Reshaping a minibinder against a beta-N-acetylhexosaminidase

The starting design is a 64-residue minibinder that sits against a beta-N-acetylhexosaminidase from Bacteroidota. Its second strand pairs with a target strand through backbone hydrogen bonds, while its helix lies across a largely nonpolar face of the target's helices.

Target sequence, possibly one domain of the enzyme: MAHATLEPNTIVQYWARDSTENKNAFSAVKQNAKILMSPATKAYLDMKYDKTTKIGLDWAGTIEVDAAYNWSLENHIEGISKENIIGVEAPLWTETVENLKDLEYLAFPRVIGLAEIGWTPTSQRNWEEYKVRLGKHKDRLDALNINYYDSKLVPWQSVATDTIIKVTK

Starting binder: MKYSLEDIFFPENDLPFIPTLIVSKNKDKKKEIKLLLKLKKKISIILKKITPKGIRVSVTIEIN

Predicted complex (target, then binder):
């Protein structure tokens, strides 16, 4: 990669869990290639959410809902600018998947936040504001019978139930 | 990299987001493709309701 000549319009996927691929990203940018951002520590939908997650992998760590949202596409690789980035990718490998509910659990809700990274500049994104917006989508997820990860980080809102909730901390 | 771009929704005025659904090694490809198509449909429906720009889902099959 570092000494290879790339054809015009080449797209190079950045999926590394650490900086070892940064040299390859720099070499690609010098040759006018574009980077498809897919860092395994932020964007891989087949990583587990947390220690309670029974399906999925964890070789790149776990990716809770906030981690999938709260990163900067254009600043993830120091020295690589937005002009060099053609998009953000969220892979979902089916290795541990047996049925549709497994797929839904791994993709939702974090796929929603990952999509916003492509549409909203980092300076305009805020996790504390976003988590409230995400929680308001509970009825949409339920209406489609989506088996989503019920993250404790998200203030889920349900219109169907009036429940007295004991406030702690 | 091998991506099907026609299956990707491109947000207006910003960078595209590409959920890439990949059949892993040693999986029944026909079964997995059927499941991935169902997930792709649900992702598309949800993202259309959440954002006016739309999102496409790509389906990539890895051969081993």
């Amino acid at each position: 990669m570092a000494h290879a000549t790339l054809e015009p319009n080449t797209i190079v996927q950045y999926w590394a869990r650490d900086s070892t691929e940064n040299k390859n990203a720099f070499s690609a940018v010098k040759q006018n290639a574009k980077i498809l951002m897919s860092p395994a520590t932020k964007a891989y939908l087949d990583m587990k959410y947390d220690k309670t997650t029974k399906i999925g992998l964890d070789w790149a760590g776990t990716i809770e809902v906030d981690a999938a949202y709260n990163w900067s596409l254009e600043n993830h690789i120091e020295g690589i600018s937005k002009e060099n980035i053609i998009g953000v990718e969220a892979p979902l490998w089916t290795e541990t998947v047996e049925n549709l509910k497994d797929l839904e659990y791994l993709a939702f809700p974090r796929v929603i936040g990952l999509a916003e990274i492509g549409w909203t500049p980092t300076s305009q994104r805020n996790w504390e504001e976003y988590k409230v917006r995400l929680g308001k989508h509970k009825d949409r997820l339920d209406a489609l019978n989506i088996n989503y990860y019920d993250s404790k980080l998200v203030p889920w809102q349900s219109v169907a139930t009036d429940t007295i909730i004991k406030v702690t901390k | 990299m091998k991506y099907s771009l026609e299956d990707i929704f491109f947000p207006e005025n910003d960078l595209p987001f590409i959920p890439t659904l990949i059949v892993s090694k040693n999986k029944d490809k026909k079964k997995e493709i059927k499941l991935l198509l169902k997930l792709k449909k649900k992702i598309s429906i949800i993202l259309k309701k959440i954002t006016p720009k739309g999102i496409r889902v790509s389906v990539t099959i890895e051969i081993n």

Nothing here is measured: all structures and outcomes are computed predictions. Each variant makes one or more swaps in the working design, the best binder so far, which stays unchanged unless a variant outranks it.

Q: Binder Asp14 forms a salt bridge with target Lys82 and touches Trp119, while binder Pro16 rests on target Ile86 and Gly87. What follows from changing aspartate 14 to threonine and proline 16 to methionine?

A: The variant ranks about the same. Thr14 keeps target Trp119 but loses the salt bridge, and Met16 adds a backbone hydrogen bond to target Ile86. The loss and gain may cancel.

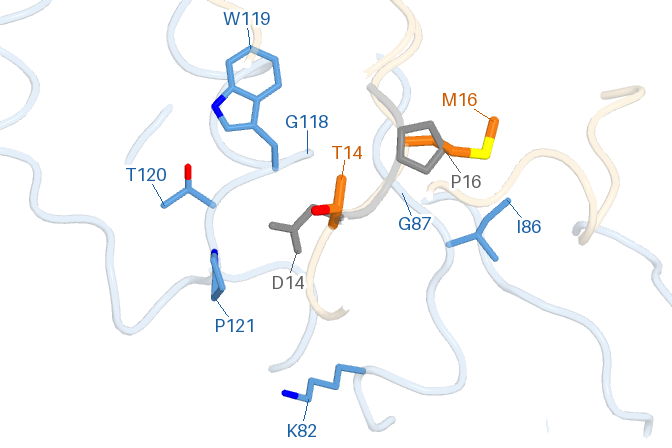
Aspartate 14 to threonine and proline 16 to methionine, with old side chains gray, new ones orange, and target residues including Lys82, Ile86 and Trp119 blue. In every panel, a dashed line is a polar contact in that particular model; a bond that most other predictions lack is treated as absent in the text.

Q: In the binder's helix, Lys31 only grazes target Glu98. How does lysine 31 to proline fare?

A: It is predicted to destabilize the complex greatly. Pro31 meets target Thr94, but binder Lys27, Glu32 and Leu35 each lose a contact. Proline lacks a backbone amide hydrogen and probably distorts the helix.

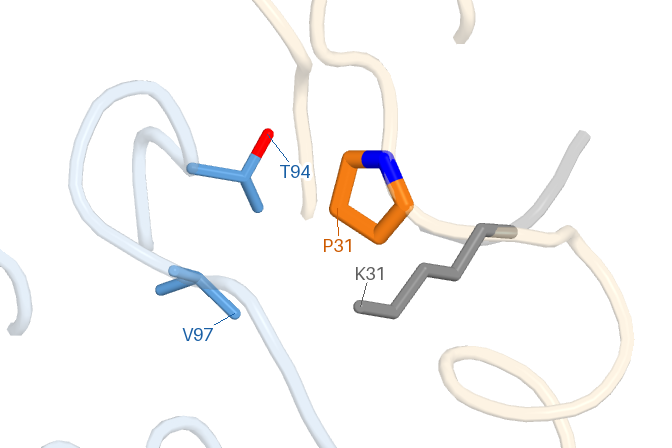
Lysine 31 to proline near target Thr94 and Val97, with the old binder overlaid on the new pose.

Q: Binder Pro16 lies on target Ile86 and Gly87. Its strand neighbor Phe17 fills a target pocket of Val88, Ala90, Val111, Leu114 and Ala115, and binder Lys53 has no lasting partner. What about proline 16 to leucine, phenylalanine 17 to tryptophan and lysine 53 to tyrosine?

A: Together they rank worse. Leu16 and Tyr53 reach target Gly118 and Trp119, respectively, but Trp17 merely brushes target Val88. Tryptophan may be too bulky for the pocket, though its effect is not isolated.

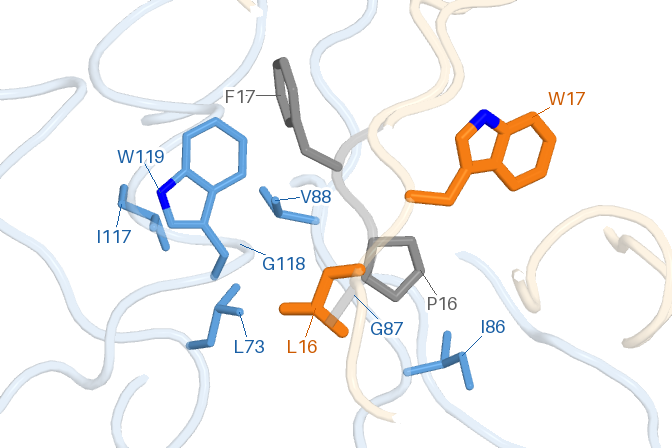
Phenylalanine 17 to tryptophan and proline 16 to leucine near target Ile86, Val88 and Gly118.

Q: On the binder's first strand, Tyr3 touches target Leu36 and hydrogen-bonds to Glu89. On its helix, Lys49 leans against target Arg140. What do tyrosine 3 to lysine and lysine 49 to isoleucine do?

A: The pair ranks far worse, and the binder cannot be placed reliably. Losing the tyrosine's ring and hydroxyl may matter, but either swap could be responsible.

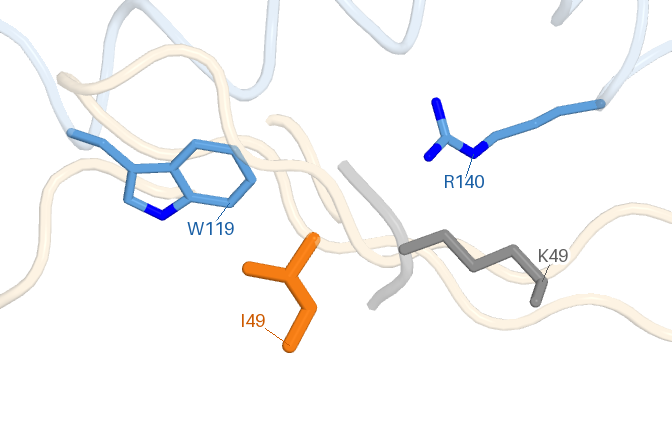
Lysine 49 to isoleucine near target Trp119 and Arg140, overlaid on the earlier pose.

Q: From the binder's helix, Lys42 forms a salt bridge with target Glu104, hydrogen-bonds to the target's Leu144 backbone and touches its Ile146. What is the effect of lysine 42 to alanine?

A: This swap is predicted to destabilize the complex severely, and no dependable arrangement emerges. A methyl group can supply neither polar interaction, so an anchor is probably lost.

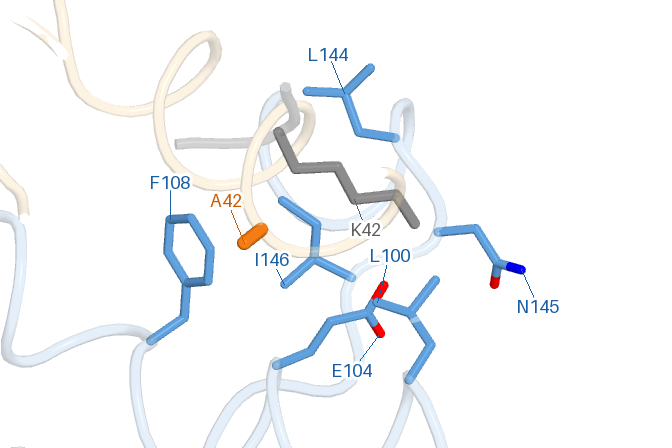
Lysine 42 to alanine near target Glu104, Leu144 and Ile146, overlaid on the earlier pose.

Q: With the same lysine linking target Glu104 and Leu144, how does lysine 42 to tyrosine compare?

A: It ranks far worse than the working design, with no trustworthy placement. Since both a small side chain and a large neutral one fall short, the site likely needs a positive charge on a flexible arm.

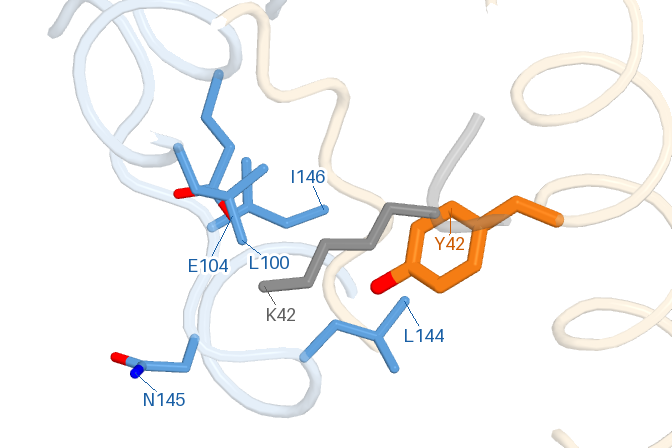
Lysine 42 to tyrosine near target Glu104 and Leu144, overlaid on the earlier pose.

Q: Binder Phe17 occupies its pocket, Ile18 pairs with the backbone of target Val88 and Ala90, and binder Lys38 touches target Leu100. What comes of phenylalanine 17 to methionine, isoleucine 18 to phenylalanine and lysine 38 to methionine?

A: The combination ranks far worse. The binder shifts, and although Met38 keeps its contact, Met17 leaves the pocket and Phe18 loses the backbone pairing. A dislodged strand is the likely cause, but no single swap can be blamed.

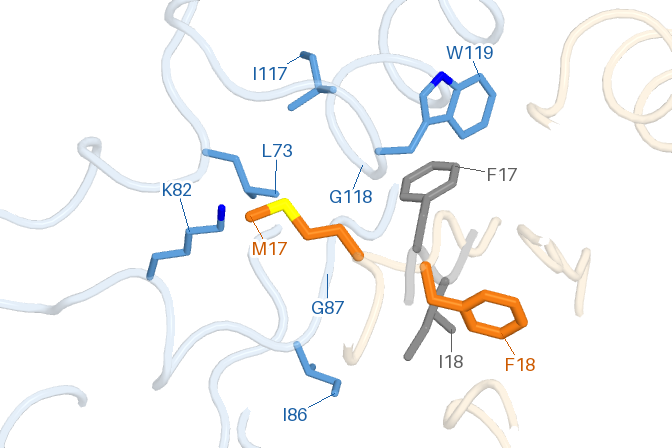
Phenylalanine 17 to methionine and isoleucine 18 to phenylalanine near target Ile86 and Gly118, with the old binder overlaid on the new pose.

Q: On the binder's strand, Pro19 skims target Ala90 and Leu21 touches target Leu92. On its helix, Leu39 contacts target Leu103, Glu104, Ala107 and Phe108. How do proline 19 to aspartate, leucine 21 to phenylalanine and leucine 39 to phenylalanine fare?

A: The ranking is essentially unchanged. The strand slides so that Asp19 pairs with target Val88 and Ala90, and Phe21 with target Ala90 and Leu92. Phe39 covers much of the old patch. This refitting may offset repulsion between Asp19 and target Glu89.

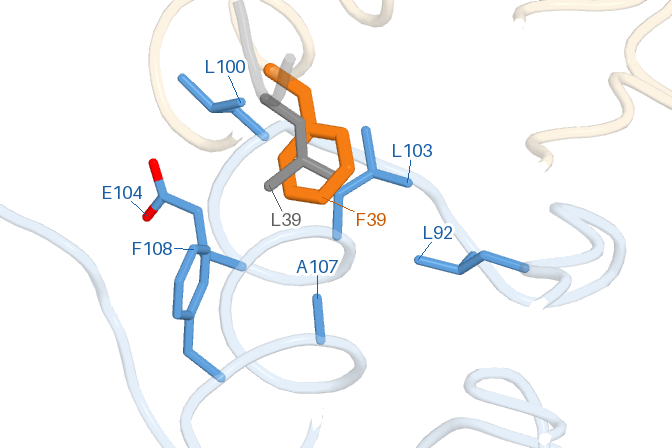
Leucine 39 to phenylalanine among target Leu92, Leu100, Leu103 and Ala107.

Q: In the binder's loops, Asp14 pairs with target Lys82, Leu15 nestles against target Leu73, Ile85 and Gly118, and Ser24 hydrogen-bonds to target Thr94 and Glu95. What about aspartate 14 to leucine, leucine 15 to valine and serine 24 to valine?

A: These swaps are predicted to destabilize the complex. The binder moves, and all three new residues make little or no contact. Removing polar links at both ends of the strand may let it slip.

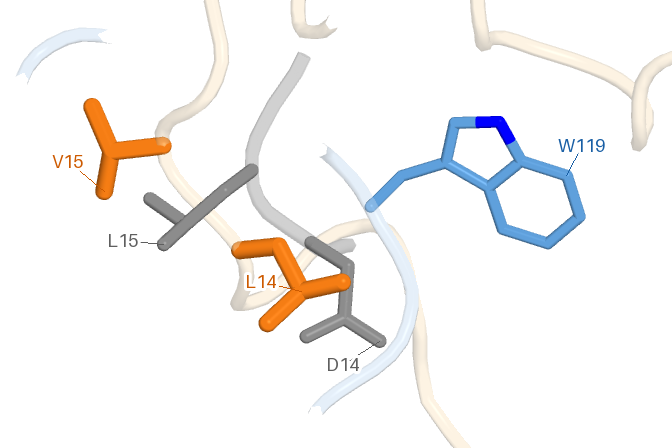
Leucine 15 to valine and aspartate 14 to leucine near target Trp119, with the old binder overlaid on the new pose.

Q: Binder Ile22 extends the strand pairing and lies on target Pro91 and Trp93. Binder Leu47 and Ile55 touch target Ala115 and Trp119, respectively. What follows from isoleucine 22 to valine, leucine 47 to lysine and isoleucine 55 to leucine?

A: The variant ranks far worse, and its position is uncertain. Putting lysine's charge against a nonpolar surface is a plausible cause, though the other swaps may contribute.

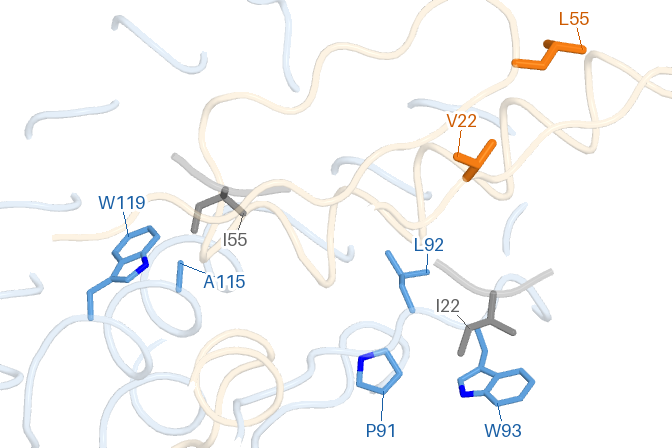
Isoleucine 22 to valine and isoleucine 55 to leucine near target Pro91, Trp93 and Trp119, overlaid on the earlier pose.

Q: Binder Ile18 holds target Val88 and Ala90 through its backbone. What does isoleucine 18 to leucine do alone?

A: It ranks worse. In a shifted pose, Leu18 touches target Ile86 and keeps the bond to Val88 but loses that to Ala90. Isoleucine branches next to the backbone, which favors strands and may help preserve the pairing.

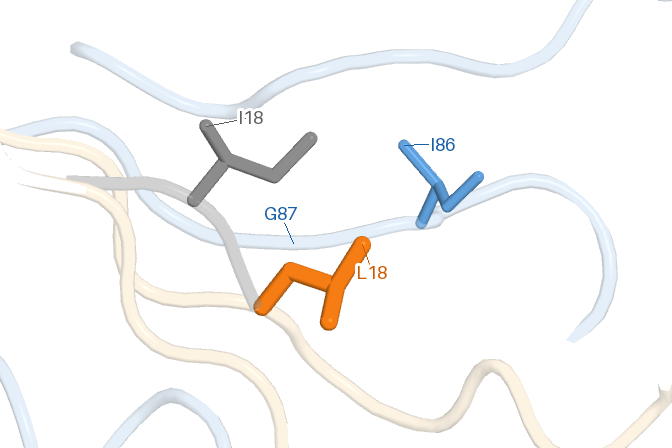
Isoleucine 18 to leucine near target Ile86 and Gly87, with the old binder overlaid on the new pose.

Q: Binder Leu39 sits among target Leu103, Glu104, Ala107 and Phe108. What happens with leucine 39 to asparagine?

A: Strong destabilization of the complex is predicted, with no well-defined binding position. Phenylalanine is tolerated here alongside other swaps, so the trouble is probably a polar amide in an oily patch.

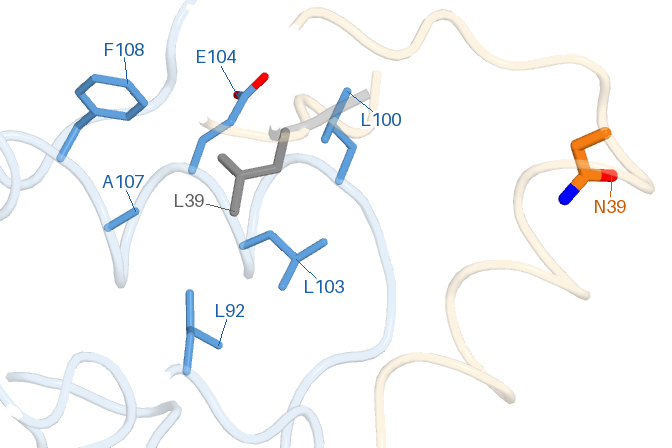
Leucine 39 to asparagine near target Leu103, Ala107 and Phe108, overlaid on the earlier pose.

Q: Binder Ile18 pairs with the target strand, while on the helix Leu47 meets target Ala115 and Ile50 meets target Ile112 and His137. How do isoleucine 18 to leucine, leucine 47 to methionine and isoleucine 50 to glycine fare?

A: They rank far worse and yield no reliable pose. Leu18 is already unfavorable alone, and glycine likely adds to the cost by removing packing and loosening the helix.

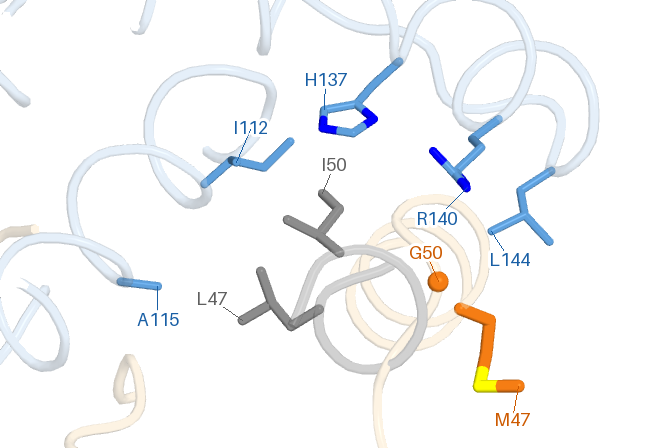
Leucine 47 to methionine and isoleucine 50 to glycine near target Ile112, Ala115 and His137, overlaid on the earlier pose.

Q: Just before the binder's second strand, Pro16 rests on target Ile86 and Gly87 and shares a backbone hydrogen bond with Val88. What does proline 16 to valine do?

A: It is predicted to stabilize the complex, and this variant becomes the working design. Val16 keeps the backbone bond and now touches target Gly118 and Trp119. As the pose shifts, binder Leu15 loses contacts, but Lys31 gains a salt bridge to target Glu98 and Lys42 bonds to the backbone of target Asn145. Valine may let the binder settle more comfortably.

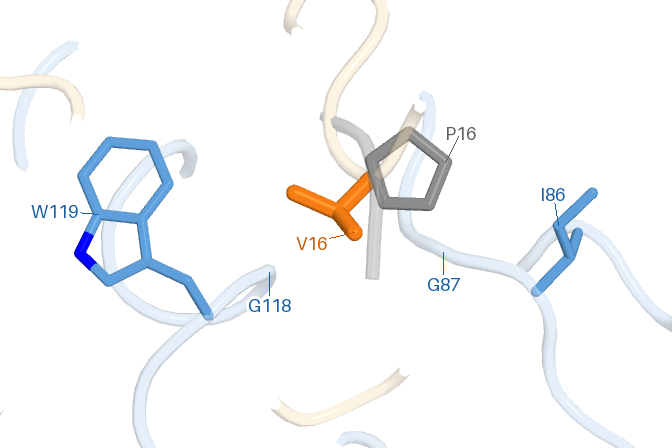
Proline 16 to valine near target Ile86, Gly87, Gly118 and Trp119.

Q: Binder Phe17 fills its pocket, Val23 lightly touches target Thr94, and Lys38 lies on target Leu100. What comes of phenylalanine 17 to isoleucine, valine 23 to tyrosine and lysine 38 to methionine?

A: The result ranks far worse, and its placement is unresolved. These swaps fit a pattern in which replacing Phe17 accompanies a decline, suggesting that the pocket prefers that ring, although other swaps are always present.

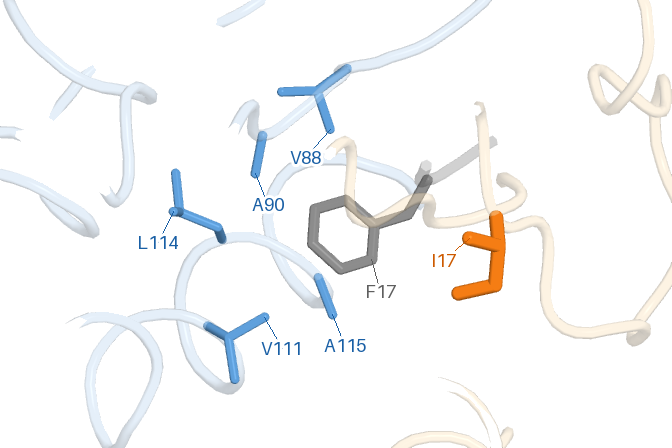
Phenylalanine 17 to isoleucine among target Val88, Val111 and Leu114, overlaid on the earlier pose.

Q: Binder Pro19 brushes target Ala90 and Val111, and Ile55, on the binder's third strand, touches target Trp119. What about proline 19 to valine and isoleucine 55 to tyrosine?

A: The pair ranks better, and both swaps join the working design. Val19 makes only glancing contacts, Tyr55 stays on target Trp119, and a few contacts elsewhere disappear, so the contacts do not explain the gain. Valine may regularize the strand, or tyrosine's ring may suit the tryptophan.

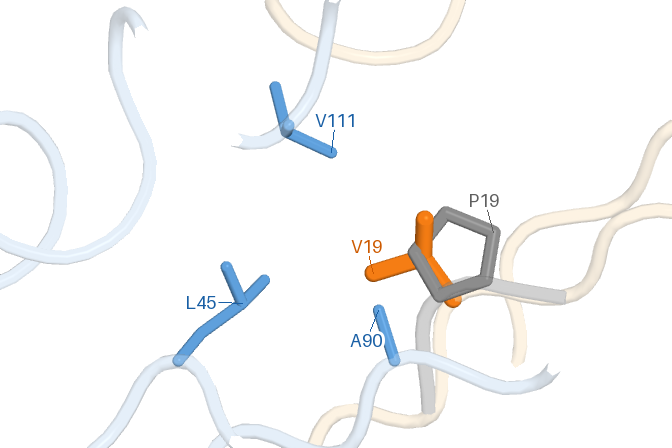
Proline 19 to valine near target Leu45, Ala90 and Val111.

Q: Binder Ser4, on the first strand, has no persistent partner, helical Glu32 hydrogen-bonds to target Thr94, and terminal Asn64 touches target Trp93. How do serine 4 to isoleucine, glutamate 32 to methionine and asparagine 64 to aspartate fare?

A: Together they are predicted to stabilize the complex, and all are kept. Ile4 reaches target Ile11, Met32 lies against target Thr94, and Asp64 retains target Trp93. Binder Ser24 and Asn26 gain hydrogen bonds to target Thr94 and Glu95, respectively. Added nonpolar contact and a better-seated loop may both help, though no swap is isolated.

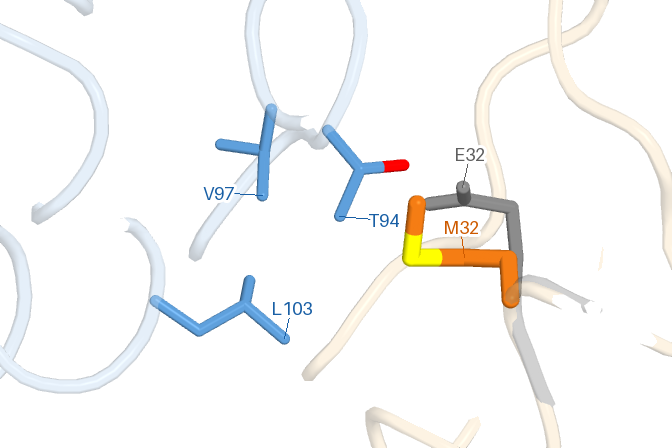
Glutamate 32 to methionine near target Thr94, Val97 and Leu103.

Q: Binder Leu21 rests on target Leu92, and Pro52, in a binder loop, on target Trp119. What follows from leucine 21 to alanine and proline 52 to asparagine?

A: This variant ranks worse. Ala21 scarcely reaches its old partner, and Asn52 makes no lasting contact. New contacts from binder Leu15 and Val16 apparently cannot repay the lost packing.

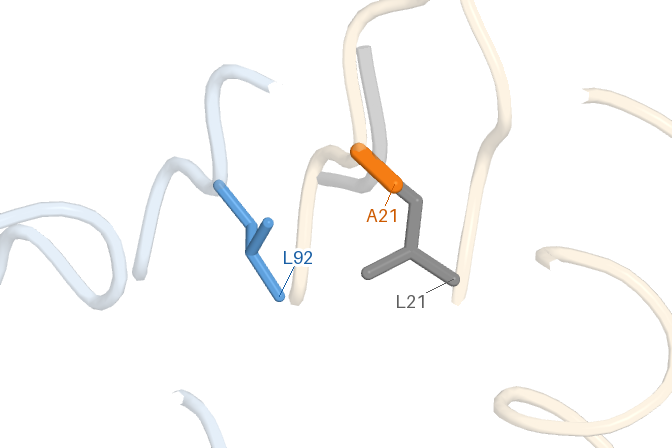
Leucine 21 to alanine beside target Leu92.

The best design overall carries serine 4 to isoleucine, proline 16 to valine, proline 19 to valine, glutamate 32 to methionine, isoleucine 55 to tyrosine and asparagine 64 to aspartate. It ranks far better than the start, and its interface is predicted with confidence.

Final binder: MKYILEDIFFPENDLVFIVTLIVSKNKDKKKMIKLLLKLKKKISIILKKITPKGYRVSVTIEID

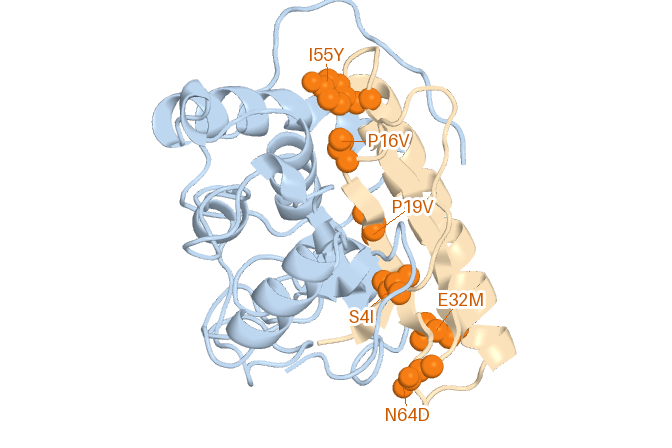
The final complex, with the target pale blue, the binder pale orange and side chains that differ from the start as orange spheres.

Against this target, the predictions favor a binder strand whose positions 16, 18, 20 and 22 pair with the target backbone from Val88 to Thr94. Side chains branched next to the backbone appear to suit it: valine outranks proline at 16, and isoleucine outranks leucine at 18. Combined swaps suggest keeping binder Phe17 in its pocket and substantial nonpolar residues at 21 and 22.

On the binder's helix, the predictions favor lysine at 42, facing target Glu104, and a hydrophobic residue at 39. Binder Ile43, Ile46 and Ile50 continue that nonpolar face over target Phe108 and Ile112. Binder Ile4, Val19, Met32, Tyr55 and Asp64 have support only in combination. The clearest things to avoid are proline at helix position 31, a polar residue at 39 and loss of the charge at 42. Lysine at 47 and glycine at 50 also look risky, though neither is tried alone.